# Nanobody variants against a Xanthobacter RelE/ParE family toxin

Target, a type II toxin-antitoxin system RelE/ParE family toxin: MSFRLRATARRNIETIDAYLRAESPAAAVRTASRFLSTFERLSLFPYSGEPSSRPGVRVTAVPGTRYIVTYRVLPTRDVEVIAVIHSAQNRKT

Starting nanobody, numbered sequentially along the chain: QVQLVESGGALVQPGGSLRLSCAASGFLVIFMNMRWYRQAPGKEREWVAGMNPSGRGTSYEDSVKGRFTISRDDARNTVYLQMNSLKPEDTAVYYCNVEDDEDYWGQGTQVTVSS

Predicted complex (target, then binder):
């Protein structure tokens, strides 16, 4: 079992990384590492995220960050990461 | 736009060392299967080394094992190939590659090992 990123998720992550590097390169590296840890956990435990209102789409928080991941479990049991988005309640200005 | 730009290729003597760089944009290397390939004149492009997203799963073609090391700098979004104990048969254009829905390639960098 593995994970792969949909194009939208890759772009979300690139945008987040660019934003964080402008503030703190160290924070950008830490956040990318937490995204990776979350994706690897989903690869081992694909159903550990919560169901969403969209059929077949699940969600999970990224511990230590203000981000959430939306994803689906493919027929192969691989995980497809659909999006990485900021929680509105925790969004920096 | 996914882009890969290789650099660091040079003319070196047998037994020498060289470090190749692959600067990536449009994605973060930490999340991707990153690979080095090489192509000698008149030959098919061949796989040389690979690194999975965790960076712990590195693999090498038999003829380079122990001499070449793939590595990654996540802050610079750059993948490296450290090449030691270079031999004339290592002469090739070296290409960086990322495995995704489609394969993406850089333009390549020339390594020439000659006395």
């Amino acid at each position: 079992m593995s994970f792969r990123l949909r194009a939208t998720a890759r772009r979300n992550i690139e945008t987040i990384d660019a934003y964080l590097r402008a503030e703190s390169p160290a924070a950008a590296v830490r956040t990318a590492s937490r995204f990776l840890s979350t994706f690897e956990r989903l690869s081992l435990f694909p159903y550990s995220g919560e169901p969403s209102s969209r059929p077949g789409v699940r969600v999970t928080a990224v511990p230590g960050t203000r981000y959430i991941v939306t994803y689906r479990v493919l027929p192969t049991r691989d995980v497809e990461v659909i999006a990485v988005i900021h929680s509105a309640q925790n969004r920096k200005t | 736009q996914v882009q890969l730009v290789e650099s660091g290729g040079a003319l070196v003597q047998p037994g020498g060392s060289l470090r190749l760089s692959c600067a990536a944009s449009g994605f973060l290397v930490i999340f991707m299967n990153m690979r080095w390939y090489r192509q000698a004149p008149g030959k098919e492009r061949e796989w040389v080394a690979g690194m999975n997203p965790s960076g712990r799963g590195t693999s090498y073609e038999d003829s380079v094992k122990g001499r070449f090391t793939i590595s990654r700098d996540d802050a610079r979004n750059t993948v490296y190939l450290q090449m030691n104990s270079l031999k004339p048969e290592d002469t090739a254009v070296y290409y960086c590659n990322v495995e995704d829905d489609e394969d993406y390639w850089g333009q390549g960098t020339q390594v020439t090992v000659s006395s």

Nothing here was measured; all structures and effects are predictions.

## CDR1 and CDR2 against the target's strands and helices

Predicted affinity for the M32F variant went up. In CDR1, methionine had made no steady contact, whereas phenylalanine packed against L5 on a target strand. The rigid ring probably extended the hydrophobic contact that binder F31 already made there. This variant became the template.

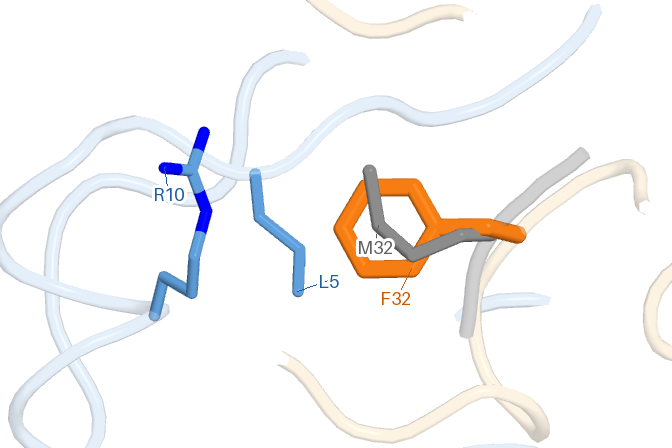
M32F near target L5 and R10, with the old side chain gray, the new one orange and target residues blue. In every panel, a dashed line is a polar contact in that particular model; the discussion ignores those that don't recur across predictions.

Our model suggested that I30W+P53Y+S54M severely hindered recognition of the target. Binder I30 had lain against target A32 and L36, while in CDR2, P53 had rested on target F3 and S54 had grazed target L36 and E40. The variant could not be placed reliably, perhaps because the larger side chains crowded this surface.

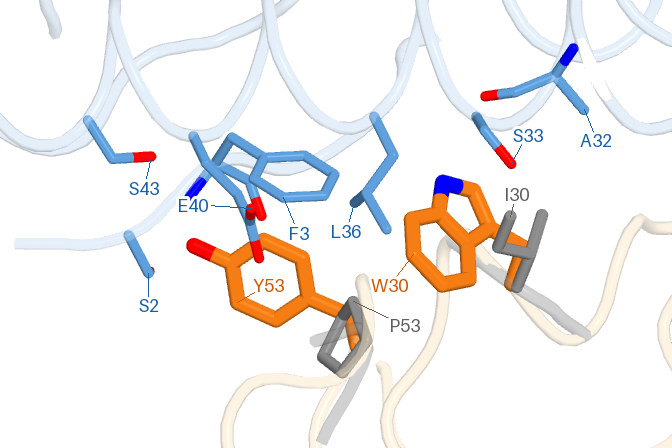
P53Y and I30W laid onto the earlier design's pose, near target F3, A32, L36 and E40.

From what the model said, L28D+S54R likely diminished binding greatly. Binder L28 had covered target I13 and D17, and no dependable pose emerged for the variant. Aspartate there would remove a hydrophobic contact and bring like charges together, although the arginine's share of the loss is unknown.

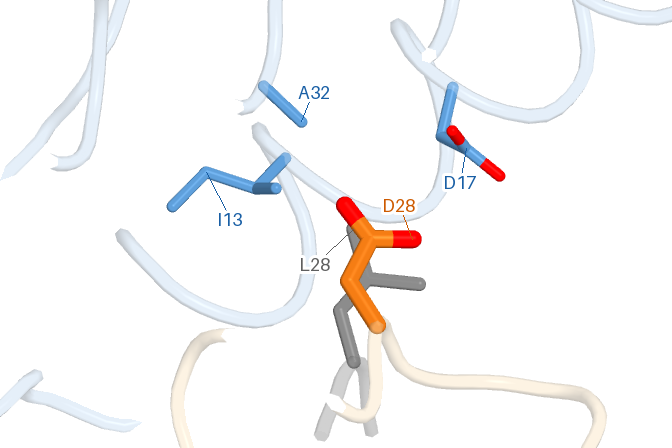
L28D near target I13, D17 and A32.

With F27W+I30V+S54D, the nanobody was predicted to bind much less readily. The backbone of binder F27 had hydrogen-bonded to target E14, but the variant's position was too uncertain to assign contacts. Valine may have fallen short of target A32 and L36, or aspartate may have repelled target E40.

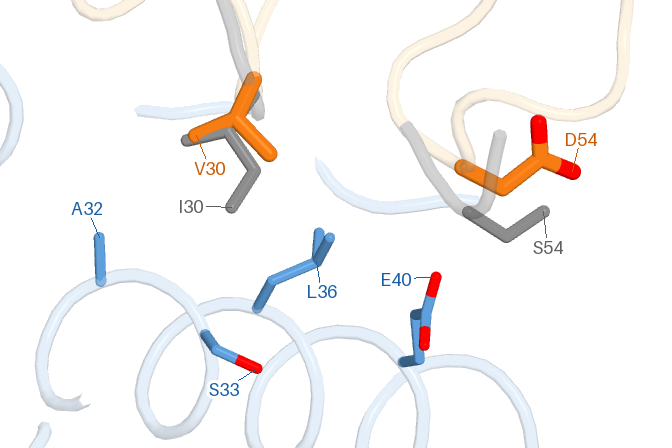
I30V and S54D near target A32, L36 and E40.

Carrying V29T+S54G+G57T, the binder formed a stronger predicted interaction than the template did. Positions 29 and 57 had no steady contact before or after, and G54 only brushed target L36. Elsewhere, binder R56 gained a salt bridge to target E40 and binder F27 settled against target R10, while binder I30 left target A32. Glycine may have let CDR2 adjust its shape, but no mutation was tested alone. All three were carried forward.

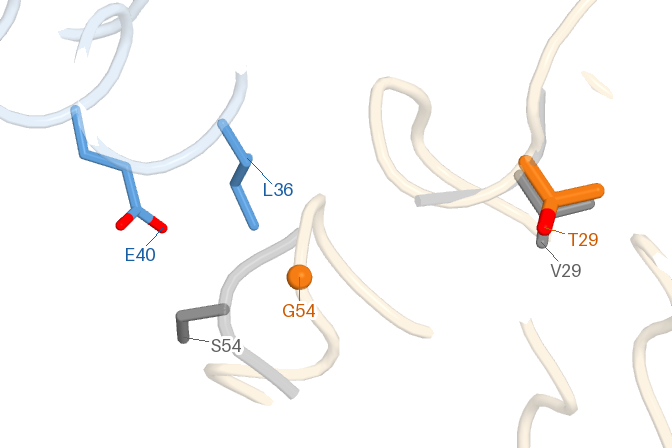
S54G and V29T, with target L36 and E40.

## The patch around target L5 and R10

Predicted affinity for the F32K+D100W variant fell steeply. Binder F32 had packed against target L5 and R10, and lysine held neither. In CDR3, tryptophan covered both, but at the cost of the salt bridge from binder D100 to target R10. A positive charge near that arginine was probably unwelcome too.

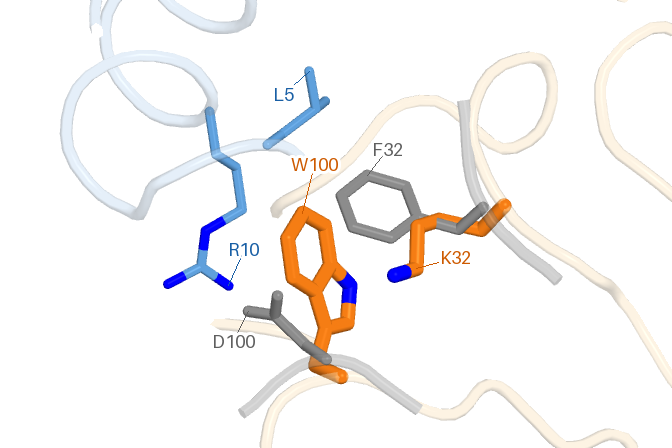
D100W and F32K near target L5 and R10.

Our model suggested that F31W+F32S badly impaired recognition, and it found no convincing pose. Binder F31 had nestled among target L5, I13, A32, F35, L36 and F39. Tryptophan may have been too big for that hydrophobic pocket, while serine removed the neighboring ring.

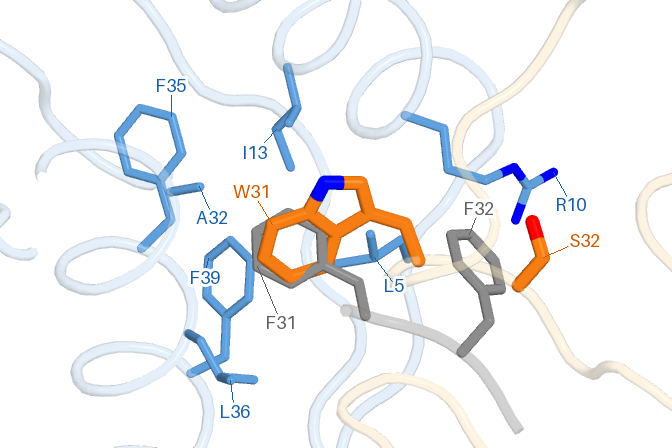
F31W and F32S with target L5, R10, I13, A32, F35, L36 and F39.

According to the model, T29L+F32Y+E102P likely had little effect on binding. Tyrosine kept the packing on target L5 but not on target R10, and binder D100 lost its salt bridge. Positions 29 and 102 stayed out of steady contact. An aromatic ring at 32 seemed to suffice, and the template was retained.

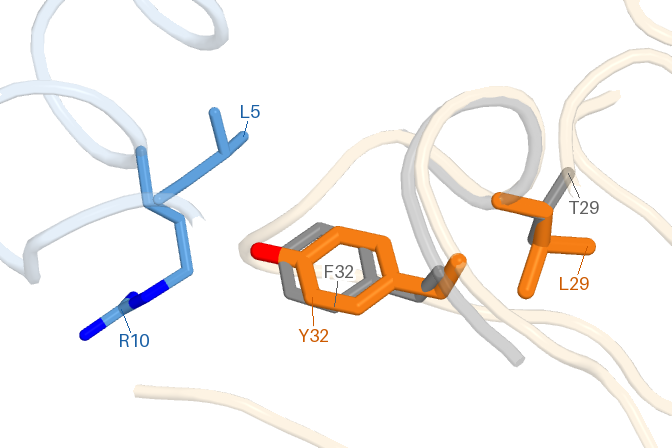
F32Y and T29L, with target L5 and R10.

Given G26E+F32V+D100N, the nanobody was expected to bind far less readily. Binder E26 only skimmed target E14, valine lost the contacts of F32, and binder F27 came off target R10. That arginine still hydrogen-bonded to binder N100 and gained a salt bridge from binder D101, so these polar contacts apparently could not make up for the lost packing.

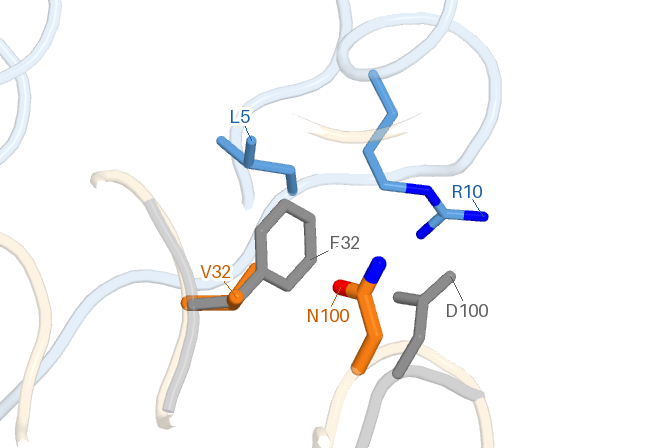
D100N and F32V near target L5 and R10.

Carrying F27E, the binder had a weaker modelled interaction than the template. The ring had lain against target R10, whereas glutamate scarcely reached it and formed no salt bridge. Binder F32 also lost target L5, though binder I30 regained target A32. Nearby target E14 may have made an acid a poor fit.

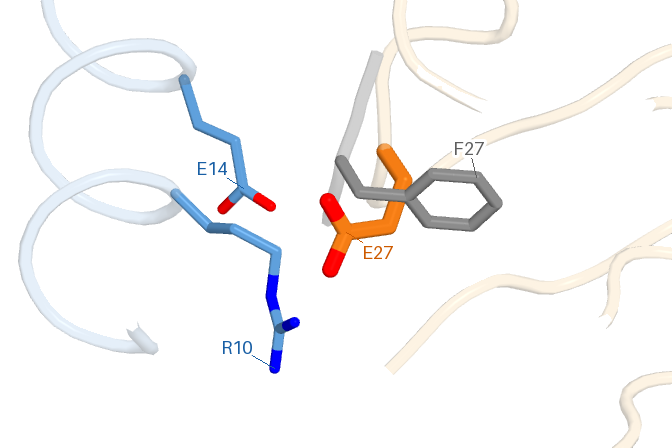
F27E near target R10 and E14.

## CDR2, CDR3 and the edges of the interface

Predicted affinity for the N52S+E99K variant rose. Neither the CDR2 nor the CDR3 position touched the target steadily, before or after. Binder I30 regained target A32 and binder F27 left target R10, an exchange that does not explain the gain. Both mutations entered the template.

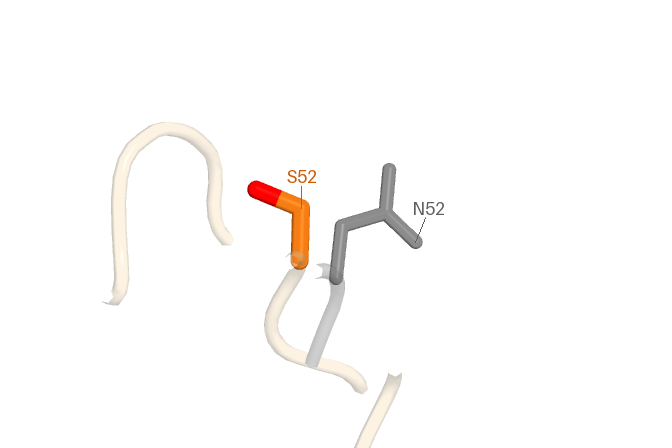
N52S, with no target residue close enough to be drawn.

Our model suggested that I30T+R56G+D100E strongly hindered recognition. Threonine kept only a faint touch on target L36, glycine gave up the packing and salt bridge with target E40, and framework D74 of the binder lost target V29. Binder E100 formed a salt bridge with target R10, which D100 had only grazed in this template, and binder G26 and F27 also engaged it. Those gains seemingly counted for less than the losses along the target helix.

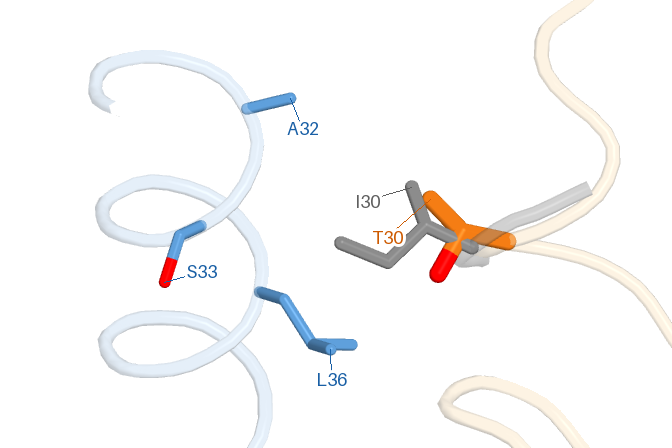
I30T near target A32, S33 and L36.

From what the model said, P53F likely weakened binding sharply. Phenylalanine kept proline's contact with target F3 and added one with target E40, so lost contacts do not account for the result. Proline may have been holding CDR2 in shape, or the site may lack room for an aromatic ring, either of which would also fit the earlier P53Y variant.

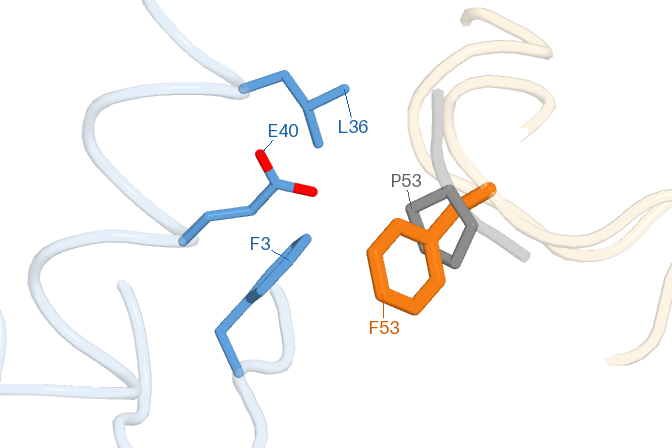
P53F near target F3, L36 and E40.

With F27I+R56M+D101I, the nanobody was predicted to bind less readily. Isoleucine at 27 preserved the hydrogen bond to target E14, which needs only the backbone, while position 101 lost a slight touch on target R4. Uncharged methionine barely reached target E40, making the lost salt bridge a plausible cause.

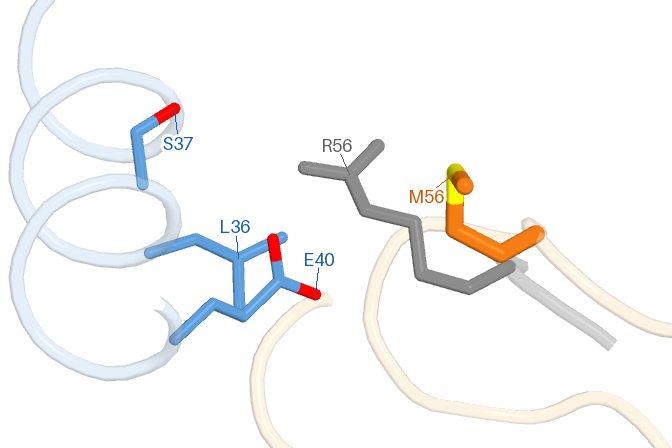
R56M near target L36, S37 and E40.

## CDR1 between target L5 and D17

Carrying L28G+F32M+K99E, the binder formed a far weaker predicted interaction than the template. Glycine gave up target I13 and D17, methionine lost the ring's contact with target R10, and position 99 remained out of contact. Binder P53 also left target F3. Binder F27 now packed on target L5, R10 and I13, apparently without making up the loss.

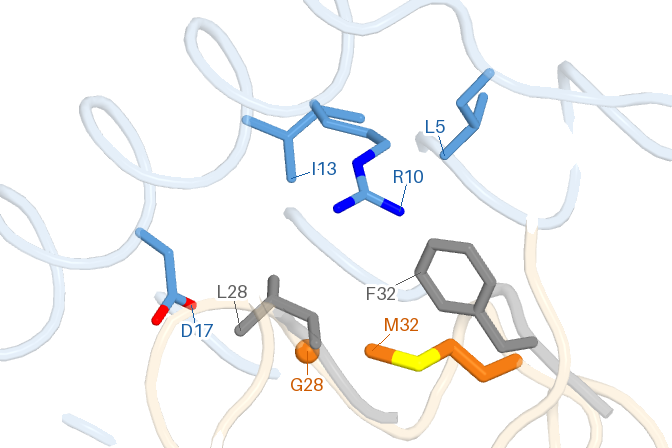
L28G and F32M near target L5, R10, I13 and D17.

Predicted affinity for the L28H+F32Q variant dropped markedly. Histidine lost target I13 and only brushed target D17, R21 and A32, while glutamine made no steady contact. These more polar side chains were probably poor substitutes for the packing of leucine and phenylalanine.

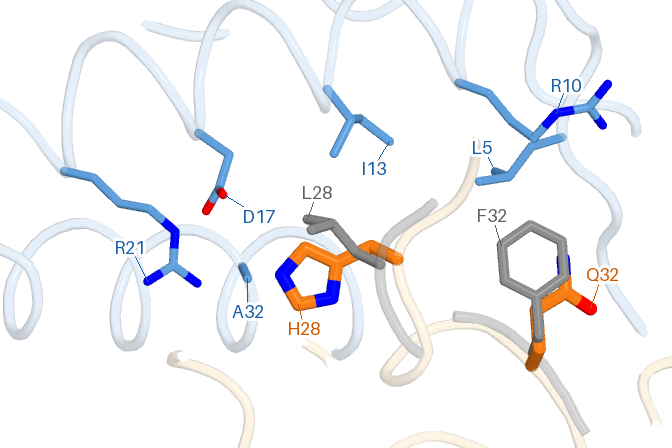
L28H and F32Q near target L5, R10, I13, D17, R21 and A32.

Our model suggested that F32Y+K99E+D100E left recognition about the same. Tyrosine packed on target L5 instead of R10, binder E100 formed a salt bridge with target R10, and binder F27 returned to that arginine. Position 99 still made no steady contact. Tyrosine again appeared tolerated, but the added salt bridge brought no net gain, and the template stayed.

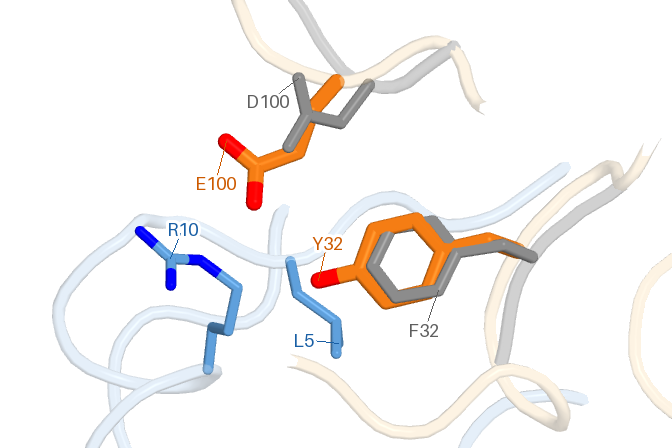
F32Y and D100E near target L5 and R10.

## The whole interface

The best design carried V29T+M32F+N52S+S54G+G57T+E99K. It had a confidently modelled interface and was predicted to bind far better than the starting nanobody.

Final sequence: QVQLVESGGALVQPGGSLRLSCAASGFLTIFFNMRWYRQAPGKEREWVAGMSPGGRTTSYEDSVKGRFTISRDDARNTVYLQMNSLKPEDTAVYYCNVKDDEDYWGQGTQVTVSS

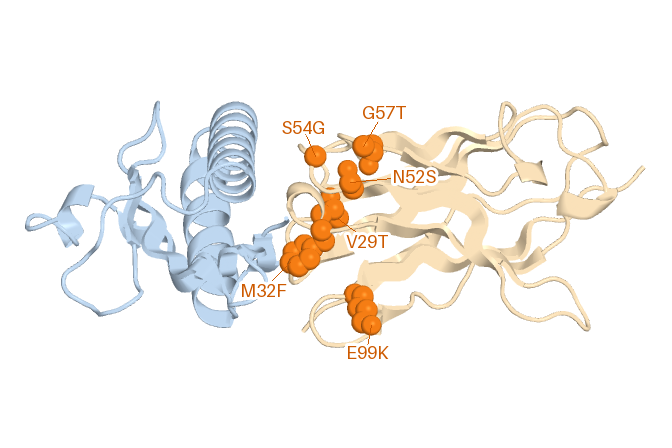
The final complex, with the target pale blue, the binder pale orange and side chains that differ from the start as orange spheres.

The predictions favor a hydrophobic CDR1, with F31 in the pocket between target L5, I13 and the helix bearing L36. Beside it, they favor leucine at binder 28 against target I13 and D17, isoleucine at 30 against target A32 and L36, and phenylalanine or tyrosine at 32 near target L5 and R10. Around this core, they favor binder P53 on target F3, R56 paired with target E40, and F27, whose backbone bonds to target E14. The binder's framework adds D74 against target V29 and a backbone hydrogen bond from A75 to target R21.

They disfavor an aromatic ring at binder 53 and an acid at 27. Small or polar replacements at 28, 30 and 32, tryptophan at 30 or 31, and loss of R56 also look best avoided, though these were seen only alongside other mutations. A salt bridge to target R10 appeared optional, and it did not rescue variants that gave up CDR1 packing.